Interviewer: What is the target, and where does the binder sit on it?

Designer: It is a lipoyl-binding domain-containing protein. The binder, a nanobody, lies along its N-terminal strand and over neighbouring strands and loops. All structures and binding changes here are computed predictions, not observations.

Interviewer: The target sequence is: MPFMYELTLAPGEPEYTFVQQLVPVGTLVSTGQPVATLTDGAMEYHVPAPRQGLIVQWFVEHGGRVAGNDGLARIVCEGEAEEVPPASPMRLG

The starting nanobody is: QWQLVESGGGLVQAGGSLRLSCTASGFTFSDAYMGWYRQTAGNEREWVAAIIPSGSTNYADSVKGRFTISRDNAKNTVYLQMNSLKPEDTAVYYCAAADLRIRPRYSELGYWGQGTPVTVSS

Here is the predicted structure of the unmutated complex.
């Protein structure tokens, strides 16, 4: 059964500034695919999609502040409904 | 309460075309995710196509180039134009919806039609 989940940052993540959406709404993304760029002022990070799915909504845009437990996007997945883990940003460079 | 009713299914020869309709009532259609899904006997429902409020569309690989999803917000209707039909497209086709104004962190798609059967003969 298809389901929706919210792409969220893992609990305990520090505050970041949202740099950009890497894909627009309507994009089908793969598990682990980078979908957003964040910065902490010193480094940039990619946010990977936790599960393959279709991005149907973004909740943040460039300049928004985001931290642990904050939702970034809504994704519709196919397959059996199951708990989707939150995302941990991955440092670039 | 959201209600979805599919129509337009039937029997068609391979290579033929059908247009499915899904009419929605009881909700704000323009703010909805709308999707087409299909199910063959003994299998789980599979995604076919989706359209979101922005008008963006996406398709399963097995139907790209042959199927087109569209919507008419004034009529609260989503369509699936199915061209170049193959016997493998035989299934019951379902319309599904989700209200994107509501922001649960996790939910199954909550609104489904009763289905319209499509048979593609060789």
């Amino acid at each position: 059964m298809p389901f929706m989940y919210e792409l969220t940052l893992a609990p305990g993540e520090p505050e970041y500034t949202f740099v950009q959406q890497l894909v627009p709404v309507g994009t089908l993304v793969s598990t682990g695919q980078p979908v957003a760029t964040l910065t902490d002022g010193a480094m940039e990070y990619h946010v990977p999609a936790p599960r393959q799915g279709l991005i149907v909504q973004w909740f943040v845009e460039h300049g928004g502040r985001v931290a642990g437990n904050d939702g970034l996007a809504r994704i519709v997945c196919e397959g059996e409904a199951e708990e989707v883990p939150p995302a941990s940003p991955m440092r670039l460079g | 309460q959201w209600q979805l009713v599919e129509s337009g299914g039937g029997l068609v020869q391979a290579g033929g075309s059908l247009r499915l309709s899904c009419t929605a009532s009881g909700f704000t259609f323009s703010d909805a995710y709308m999707g087409w899904y299909r199910q063959t006997a003994g299998n789980e429902r599979e995604w076919v196509a989706a359209i979101i409020p922005s008008g963006s569309t996406n398709y399963a690989d097995s139907v790209k180039g042959r199927f087109t999803i569209s919507r008419d917000n004034a009529k609260n209707t989503v369509y699936l134009q199915m061209n170049s039909l193959k016997p493998e497209d035989t299934a019951v086709y379902y319309c599904a919806a989700a209200d994107l104004r509501i922001r649960p962190r996790y939910s199954e798609l909550g609104y489904w039609g009763q289905g319209t059967p499509v048979t593609v003969s060789s």

Numbering is sequential along each chain, not by an antibody scheme. Mutated residues are always the binder's, and the residues they contact are the target's.

Pro104, in the CDR3 loop, only grazes Glu6 and Arg74. Is binding impaired by valine in place of Pro104?

Designer: Not at all; predicted binding is greatly enhanced, and this becomes the current lead. Valine makes no more contact itself, but its neighbours do: binder Arg103 now packs against Glu6 and hydrogen-bonds to the Gly71 backbone, while binder Arg105 reaches Thr8. Removing proline's rigid ring probably lets the loop settle against the target.

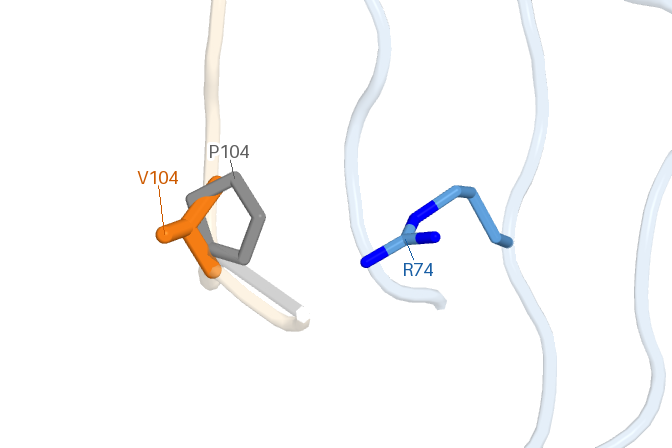
Valine (orange) in place of Pro104 (gray), with target Arg74 in blue. These views use one predicted model apiece and draw its polar contacts as dashes; some don't hold up in repeat predictions, and the text doesn't count them.

Interviewer: Asn58 in CDR2 hydrogen-bonds to the Gly26 backbone and touches Leu54. Leu109 in CDR3 rests on Pro2 and Met4, with a backbone hydrogen bond to Pro2. Do alanine in place of Asn58 and isoleucine in place of Leu109 cost us anything?

Designer: No, the variant gains predicted binding, and both mutations carry forward. Alanine gives up the hydrogen bond but keeps Leu54. Isoleucine adds Phe3 to leucine's contacts, and binder Leu100 gains packing against Gln57. Broader hydrophobic contact may explain the gain, though neither mutation is isolated.

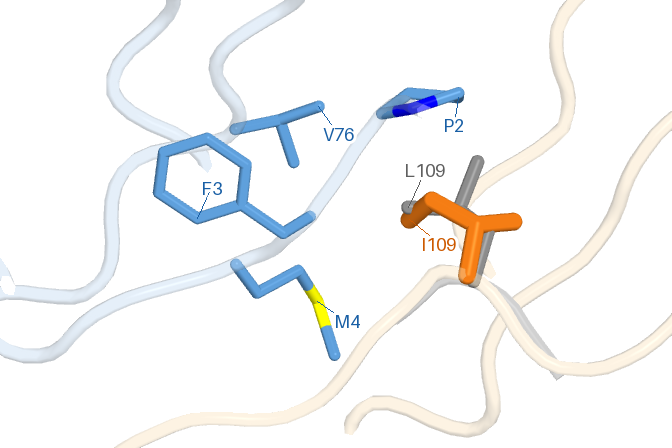
Isoleucine in place of Leu109, with target Pro2, Phe3, Met4 and Val76.

Interviewer: Take aspartate in place of Ser54, a CDR2 residue skimming Val25; threonine in place of Ala58, on target Leu54; proline in place of Val104, near Glu6 and Arg74; and leucine in place of Ile109, on Pro2, Phe3 and Met4. Improvement or liability?

Designer: A large predicted liability, so the current lead stays. Threonine bonds to the Gly26 backbone, but leucine loses Phe3, and the binder's framework Trp47 loses Glu78. Proline is the main suspect, given its effect alone.

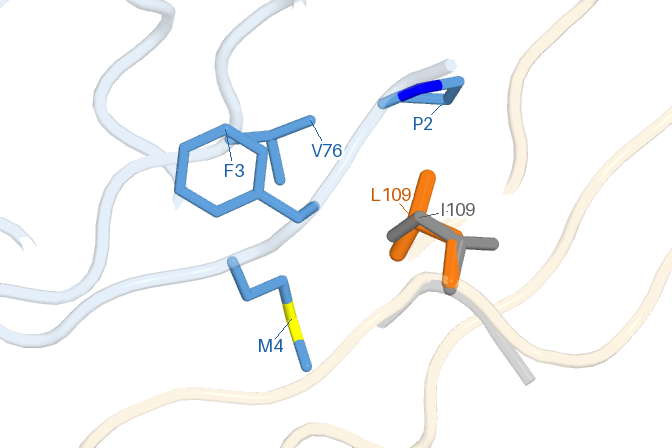
Leucine in place of Ile109, with target Pro2, Phe3, Met4 and Val76.

Interviewer: Tyr106 in CDR3 lies against Phe3 and Ala81. How does asparagine in place of Tyr106 affect recognition?

Designer: Predicted recognition is essentially the same, and the mutation is not kept. Asparagine touches Tyr5 instead, and binder Arg103 loses its bond to Gly71. The aromatic ring seems dispensable.

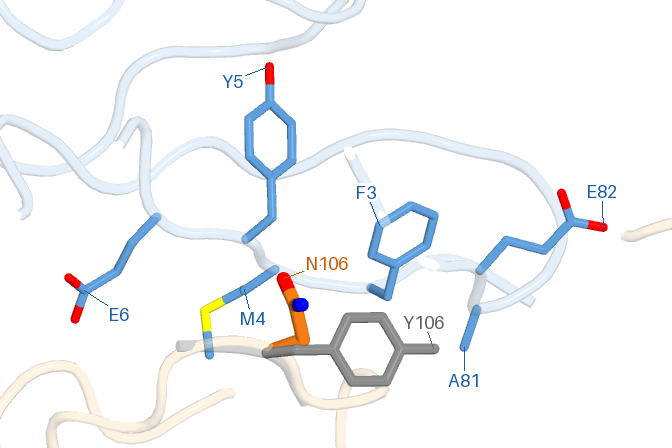
Asparagine in place of Tyr106, with target Phe3, Tyr5 and Ala81.

Interviewer: In CDR3, Leu100 touches Val56 and Gln57, with backbone bonds to Gln57 and Arg74. Arg103 salt-bridges Glu6 and rests on Phe59. Arg105 and Ser107 pair backbone to backbone with Glu6 and Met4, respectively. Is a variant with histidine in place of Leu100, asparagine in place of Arg103, glutamine in place of Arg105 and valine in place of Ser107 better, worse or the same?

Designer: Far worse in the prediction, and it is dropped. No reliable bound arrangement emerges. Losing a hydrophobic side chain and a salt bridge together could be responsible, but the blame can't be divided.

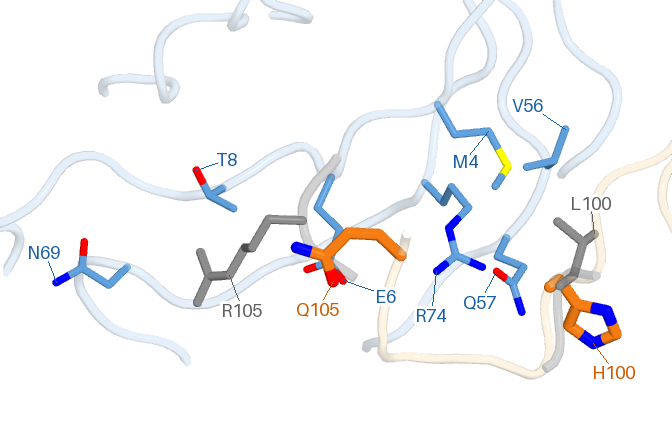
Histidine in place of Leu100 and glutamine in place of Arg105, overlaid on the earlier pose, with target Glu6, Thr8, Val56 and Gln57.

Interviewer: Glu108 in CDR3 just brushes Pro2, Phe3 and Ala81. In what direction, if any, would proline in place of Glu108 move binding?

Designer: Predicted binding stays put, as does the current lead. Proline only skims Pro2 and Phe3, so this position probably contributes little.

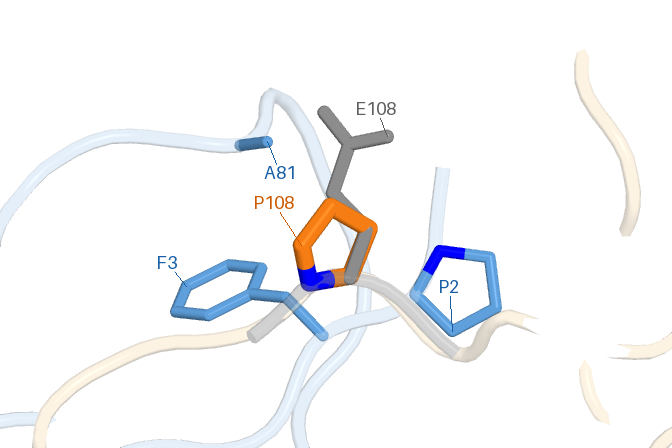
Proline in place of Glu108, with target Pro2, Phe3 and Ala81.

Interviewer: Ile102 in CDR3 bonds through its backbone to Arg74, while Tyr106, Ser107 and Ile109 line the target from Pro2 to Met4. Is binding impaired by valine in place of Ile102, valine in place of Tyr106, threonine in place of Ser107 and phenylalanine in place of Ile109?

Designer: Yes, modelled binding is impaired, so none is kept. Phenylalanine reaches Val76 but loses the backbone bond to Pro2, and binder Trp47 loses Glu78. The bulky ring may shift the binder, although the other mutations could contribute.

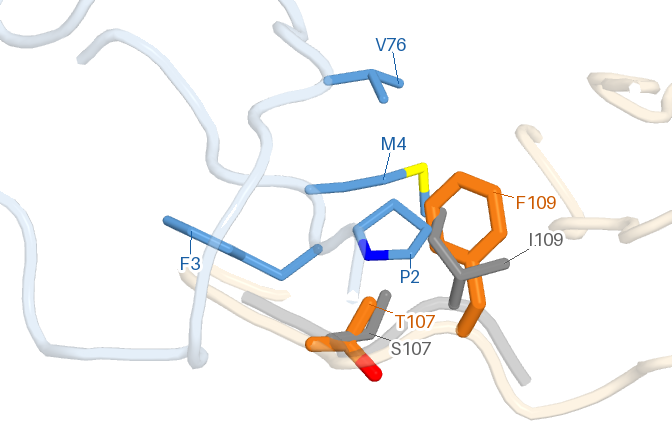
Phenylalanine in place of Ile109 and threonine in place of Ser107, with target Pro2, Phe3, Met4 and Val76.

Interviewer: Ile52 in CDR2 sits on Val25 and Val56, and Tyr106 on Phe3 and Ala81. Do leucine in place of Ile52 and asparagine in place of Tyr106 cost anything?

Designer: No cost; computed binding holds, and the current lead stands. Leucine covers the same valines, apparently an even hydrophobic trade, while asparagine touches Tyr5 and Ala81.

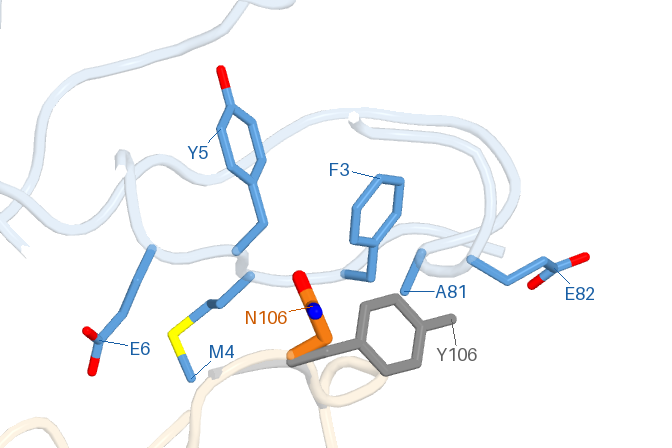
Asparagine in place of Tyr106, with target Phe3, Tyr5, Ala81 and Glu82.

Interviewer: Leu100 contacts Val56, Gln57 and Arg74; Arg105 contacts Glu6, Thr8 and Asn69. Does asparagine in place of both Leu100 and Arg105 improve binding, or is it a liability?

Designer: It is predicted to be a severe liability and is discarded. The binder can't be placed with confidence. Short, polar asparagine presumably supplies neither leucine's greasy surface nor arginine's reach, though either loss might dominate.

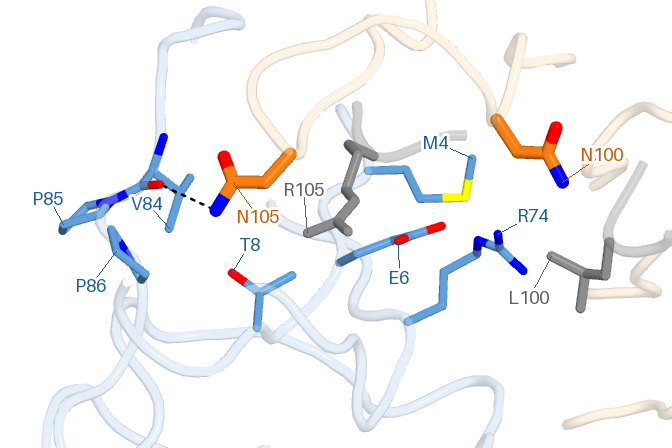
Asparagine in place of Leu100 and Arg105, with target Met4, Glu6, Thr8 and Arg74.

Interviewer: What does isoleucine in place of Glu108, at the fringe of Pro2, Phe3 and Ala81, do to recognition?

Designer: Modelled recognition looks much the same, so glutamate stays. Isoleucine packs against Ala81, but that peripheral contact seems to add little.

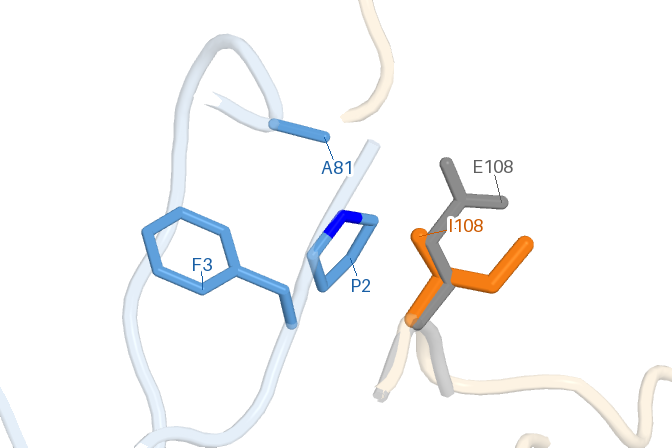
Isoleucine in place of Glu108, with target Pro2, Phe3 and Ala81.

Interviewer: Consider leucine in place of Ile52, on Val25 and Val56; aspartate in place of Ser54, near Val25; valine in place of Tyr106, on Phe3 and Ala81; and aspartate in place of Gly110, a CDR3 residue without a steady contact. Better, worse or the same?

Designer: Better, by prediction, and this becomes the current lead. Leucine keeps both valines, Val106 meets Phe3 and Glu82, and the binder's framework Arg45 reaches Met1. Neither aspartate makes a firm contact. Meanwhile, binder Leu100 loses its packing, and binder Arg103 loses Gly71 and sits near the like-charged target Arg74. These contacts don't clearly explain the gain, and no single mutation can take the credit.

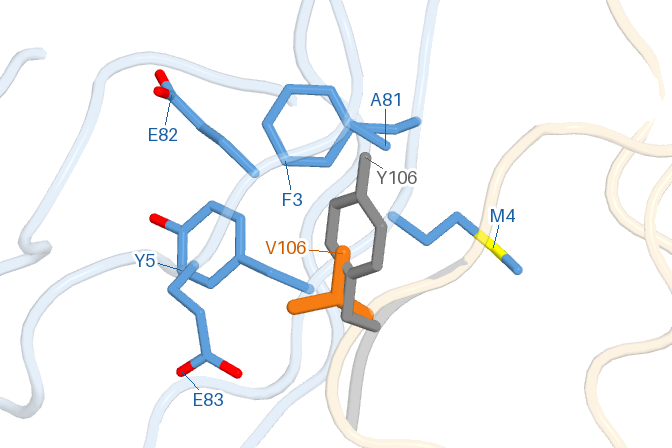
Valine in place of Tyr106, with target Phe3, Ala81 and Glu82.

Interviewer: Leu52 covers Val25 and Val56, and Leu100 retains its backbone bonds to Gln57 and Arg74. Which way, if any, would phenylalanine in place of Leu52 and proline in place of Leu100 move binding?

Designer: Sharply downward in the prediction, so both leucines stay. Phenylalanine adds Gly26 and Leu54, while binder Ala58 loses Leu54. Proline loses both backbone bonds. It has no amide hydrogen to donate and restricts the backbone, making it a plausible cause, though crowding by phenylalanine may matter too.

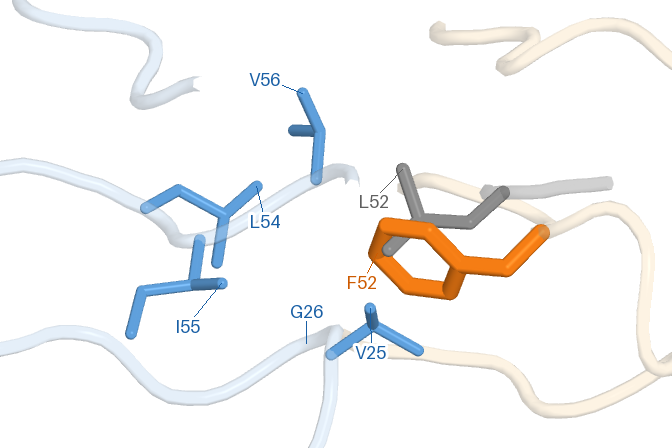
Phenylalanine in place of Leu52, with target Val25, Gly26, Leu54 and Val56.

Interviewer: Is binding impaired by isoleucine in place of Leu100 alone, at those same bonds to Gln57 and Arg74?

Designer: Yes, predicted binding is impaired, and leucine remains. Isoleucine keeps the bonds and even packs against both residues, but binder Trp47 loses its contact with Leu28, and binder Ile109 loses Phe3. Branching next to the backbone may disturb the fit elsewhere.

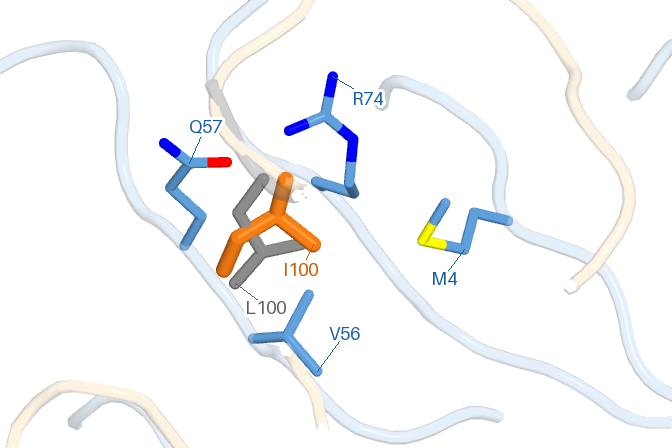
Isoleucine in place of Leu100, with target Met4, Val56, Gln57 and Arg74.

Interviewer: Ala58 touches Leu54, and Glu108 grazes Pro2, Phe3 and Ala81. Do threonine in place of Ala58 and proline in place of Glu108 cost us binding?

Designer: No, binding is expected to hold, and the current lead is unchanged. Threonine adds Leu28 and a bond to the Gly26 backbone, and proline rests on Ala81. The hydrogen bond may only repay the cost of taking polar groups out of water.

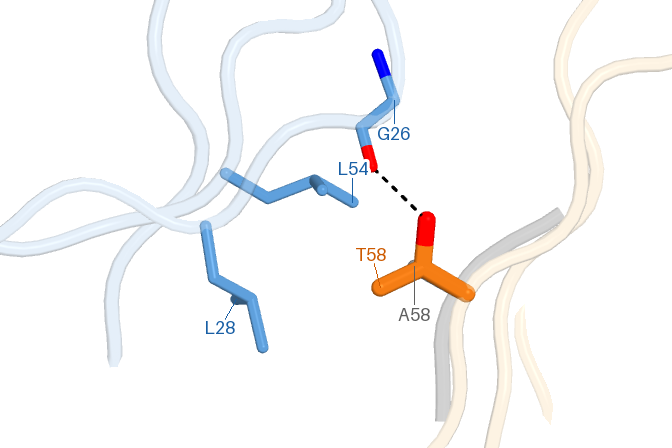
Threonine in place of Ala58, with target Gly26, Leu28 and Leu54.

Interviewer: With Ala58 on Leu54 and Ser107 paired to the Met4 backbone, are asparagine in place of Ala58 and threonine in place of Ser107 an improvement or a liability?

Designer: Neither; the prediction is neutral, and they are not adopted. Asparagine bonds to Gly26 and touches Leu28 and Leu54. Threonine keeps the backbone pairing and adds packing against Met4. Both positions seem to accept more than one small side chain.

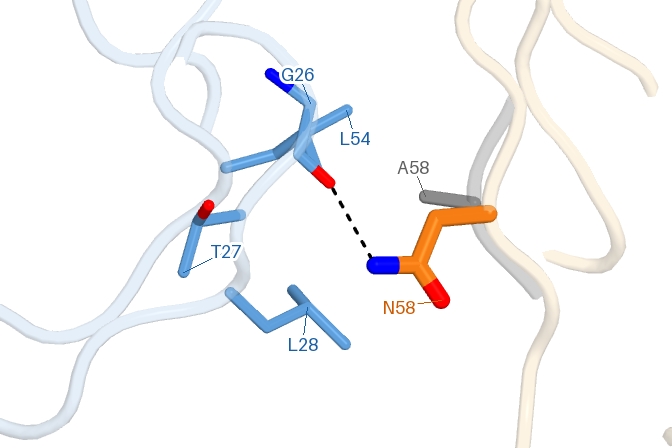
Asparagine in place of Ala58, with target Gly26, Thr27, Leu28 and Leu54.

Interviewer: How does recognition respond to arginine in place of Glu108, still in faint contact with Pro2, Phe3 and Ala81?

Designer: Computed recognition is essentially unchanged, so the current lead stays. Arginine brushes the same residues. Tolerance of a reversed charge suggests this side chain mostly faces solvent.

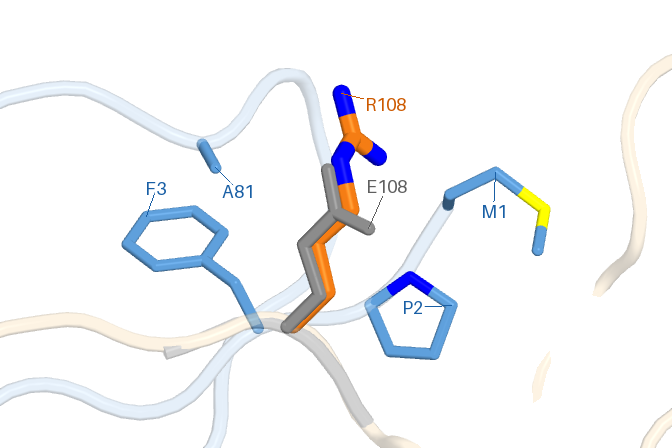
Arginine in place of Glu108, with target Met1, Pro2, Phe3 and Ala81.

Interviewer: Is glutamine in place of Leu100, whose backbone holds Gln57 and Arg74, better, worse or the same?

Designer: Predicted binding is far worse, and the variant is set aside. There is no trustworthy pose to inspect. Glutamine is near leucine in size but polar, so I infer that this spot favors a hydrophobic side chain, although leucine's steady contacts in the current lead are through its backbone.

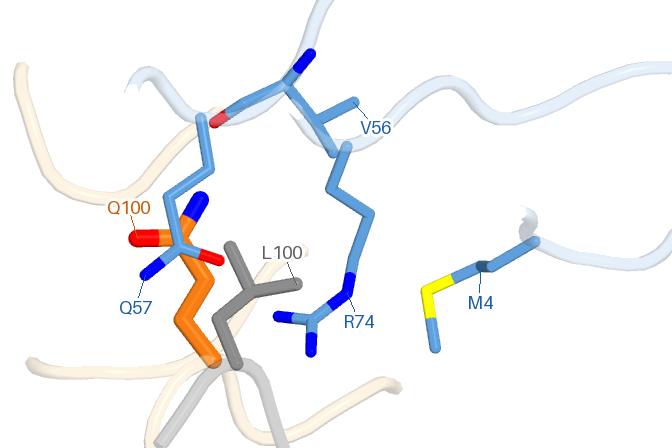
Glutamine in place of Leu100, overlaid on the earlier pose, with target Met4, Val56, Gln57 and Arg74.

Interviewer: Arg103 salt-bridges Glu6, Arg105 bonds to Glu6 and Asn69, Ser107 pairs with Met4, and Ile109 covers Pro2 through Met4. Where would lysine in place of Arg103, serine in place of Arg105, aspartate in place of Ser107 and tryptophan in place of Ile109 move binding?

Designer: Steeply downward, as modelled, so none carries forward. The pose is too uncertain to read. A charge beside Met4, an oversized ring or the loss of the arginines could each disrupt pairing with the target strand.

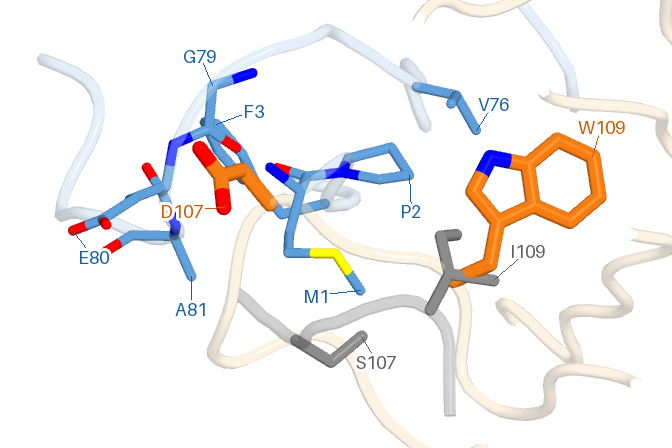
Tryptophan in place of Ile109 and aspartate in place of Ser107, overlaid on the earlier pose, with target Pro2, Phe3, Val76 and Glu80.

Interviewer: Thr57 in CDR2 hardly reaches Gly26. Is binding impaired by serine in place of Thr57?

Designer: No, predicted binding is preserved, and threonine stays. Serine is just as marginal, so the missing methyl probably matters little. Elsewhere, binder Arg105 gains Thr8 and binder Ile109 loses Phe3.

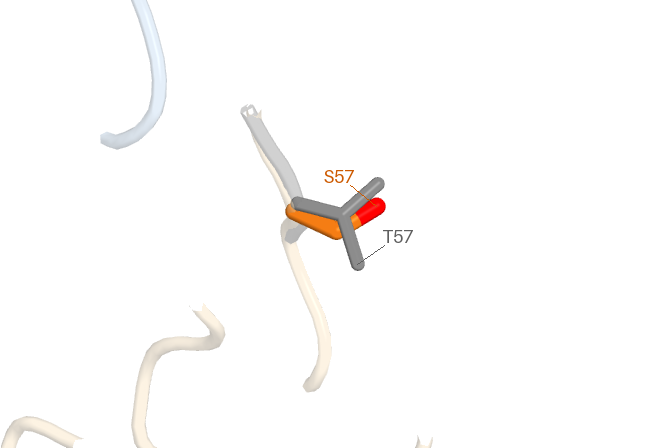
Serine in place of Thr57, with no target residue close enough to draw.

Interviewer: Which design is best overall?

Designer: The one carrying Leu52, Asp54, Ala58, Val104, Val106, Ile109 and Asp110. It is predicted to bind far better than the start, with a confidently modelled interface.

Its sequence is: QWQLVESGGGLVQAGGSLRLSCTASGFTFSDAYMGWYRQTAGNEREWVAAILPDGSTAYADSVKGRFTISRDNAKNTVYLQMNSLKPEDTAVYYCAAADLRIRVRVSEIDYWGQGTPVTVSS

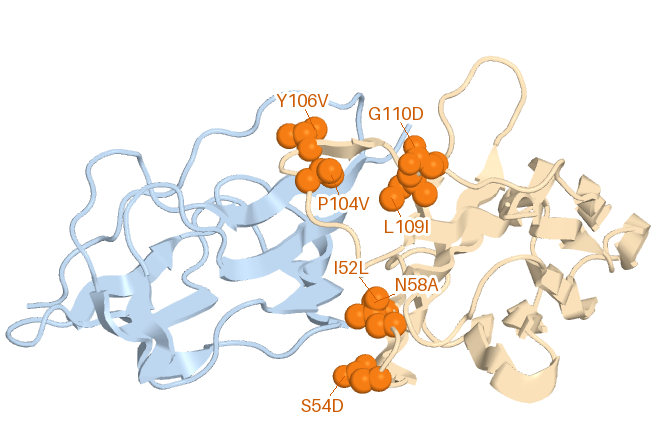
The whole final complex, with the target pale blue, the binder pale orange and side chains that differ from the start as orange spheres.

Interviewer: What does this target want from a binder?

Designer: The predictions favor a CDR3 running along the target's N-terminal strand, with binder Arg105 and Ser107 pairing to the backbones of Glu6 and Met4, and binder Arg103 salt-bridging Glu6. Valine rather than proline at 104 is the clearest single gain. Binder positions 100 and 102 hold Arg74 through their backbones, and leucine is preferred at 100, even over isoleucine.

Around that core, they favor medium-sized aliphatic side chains: Ile109 over target Pro2, Phe3 and Met4, and leucine or isoleucine at 52 over target Val25 and Val56. The binder's Tyr33, Tyr37, Trp47 and Trp112 add packing, though no variant tests them. Binder positions 58, 106 and 108 look tolerant.

The predictions argue against proline at 104 and polar residues at 100. Less certainly, since these come only in combinations, they also disfavor proline at 100, aromatic rings at 52 or 109, and replacing Arg103 or Arg105.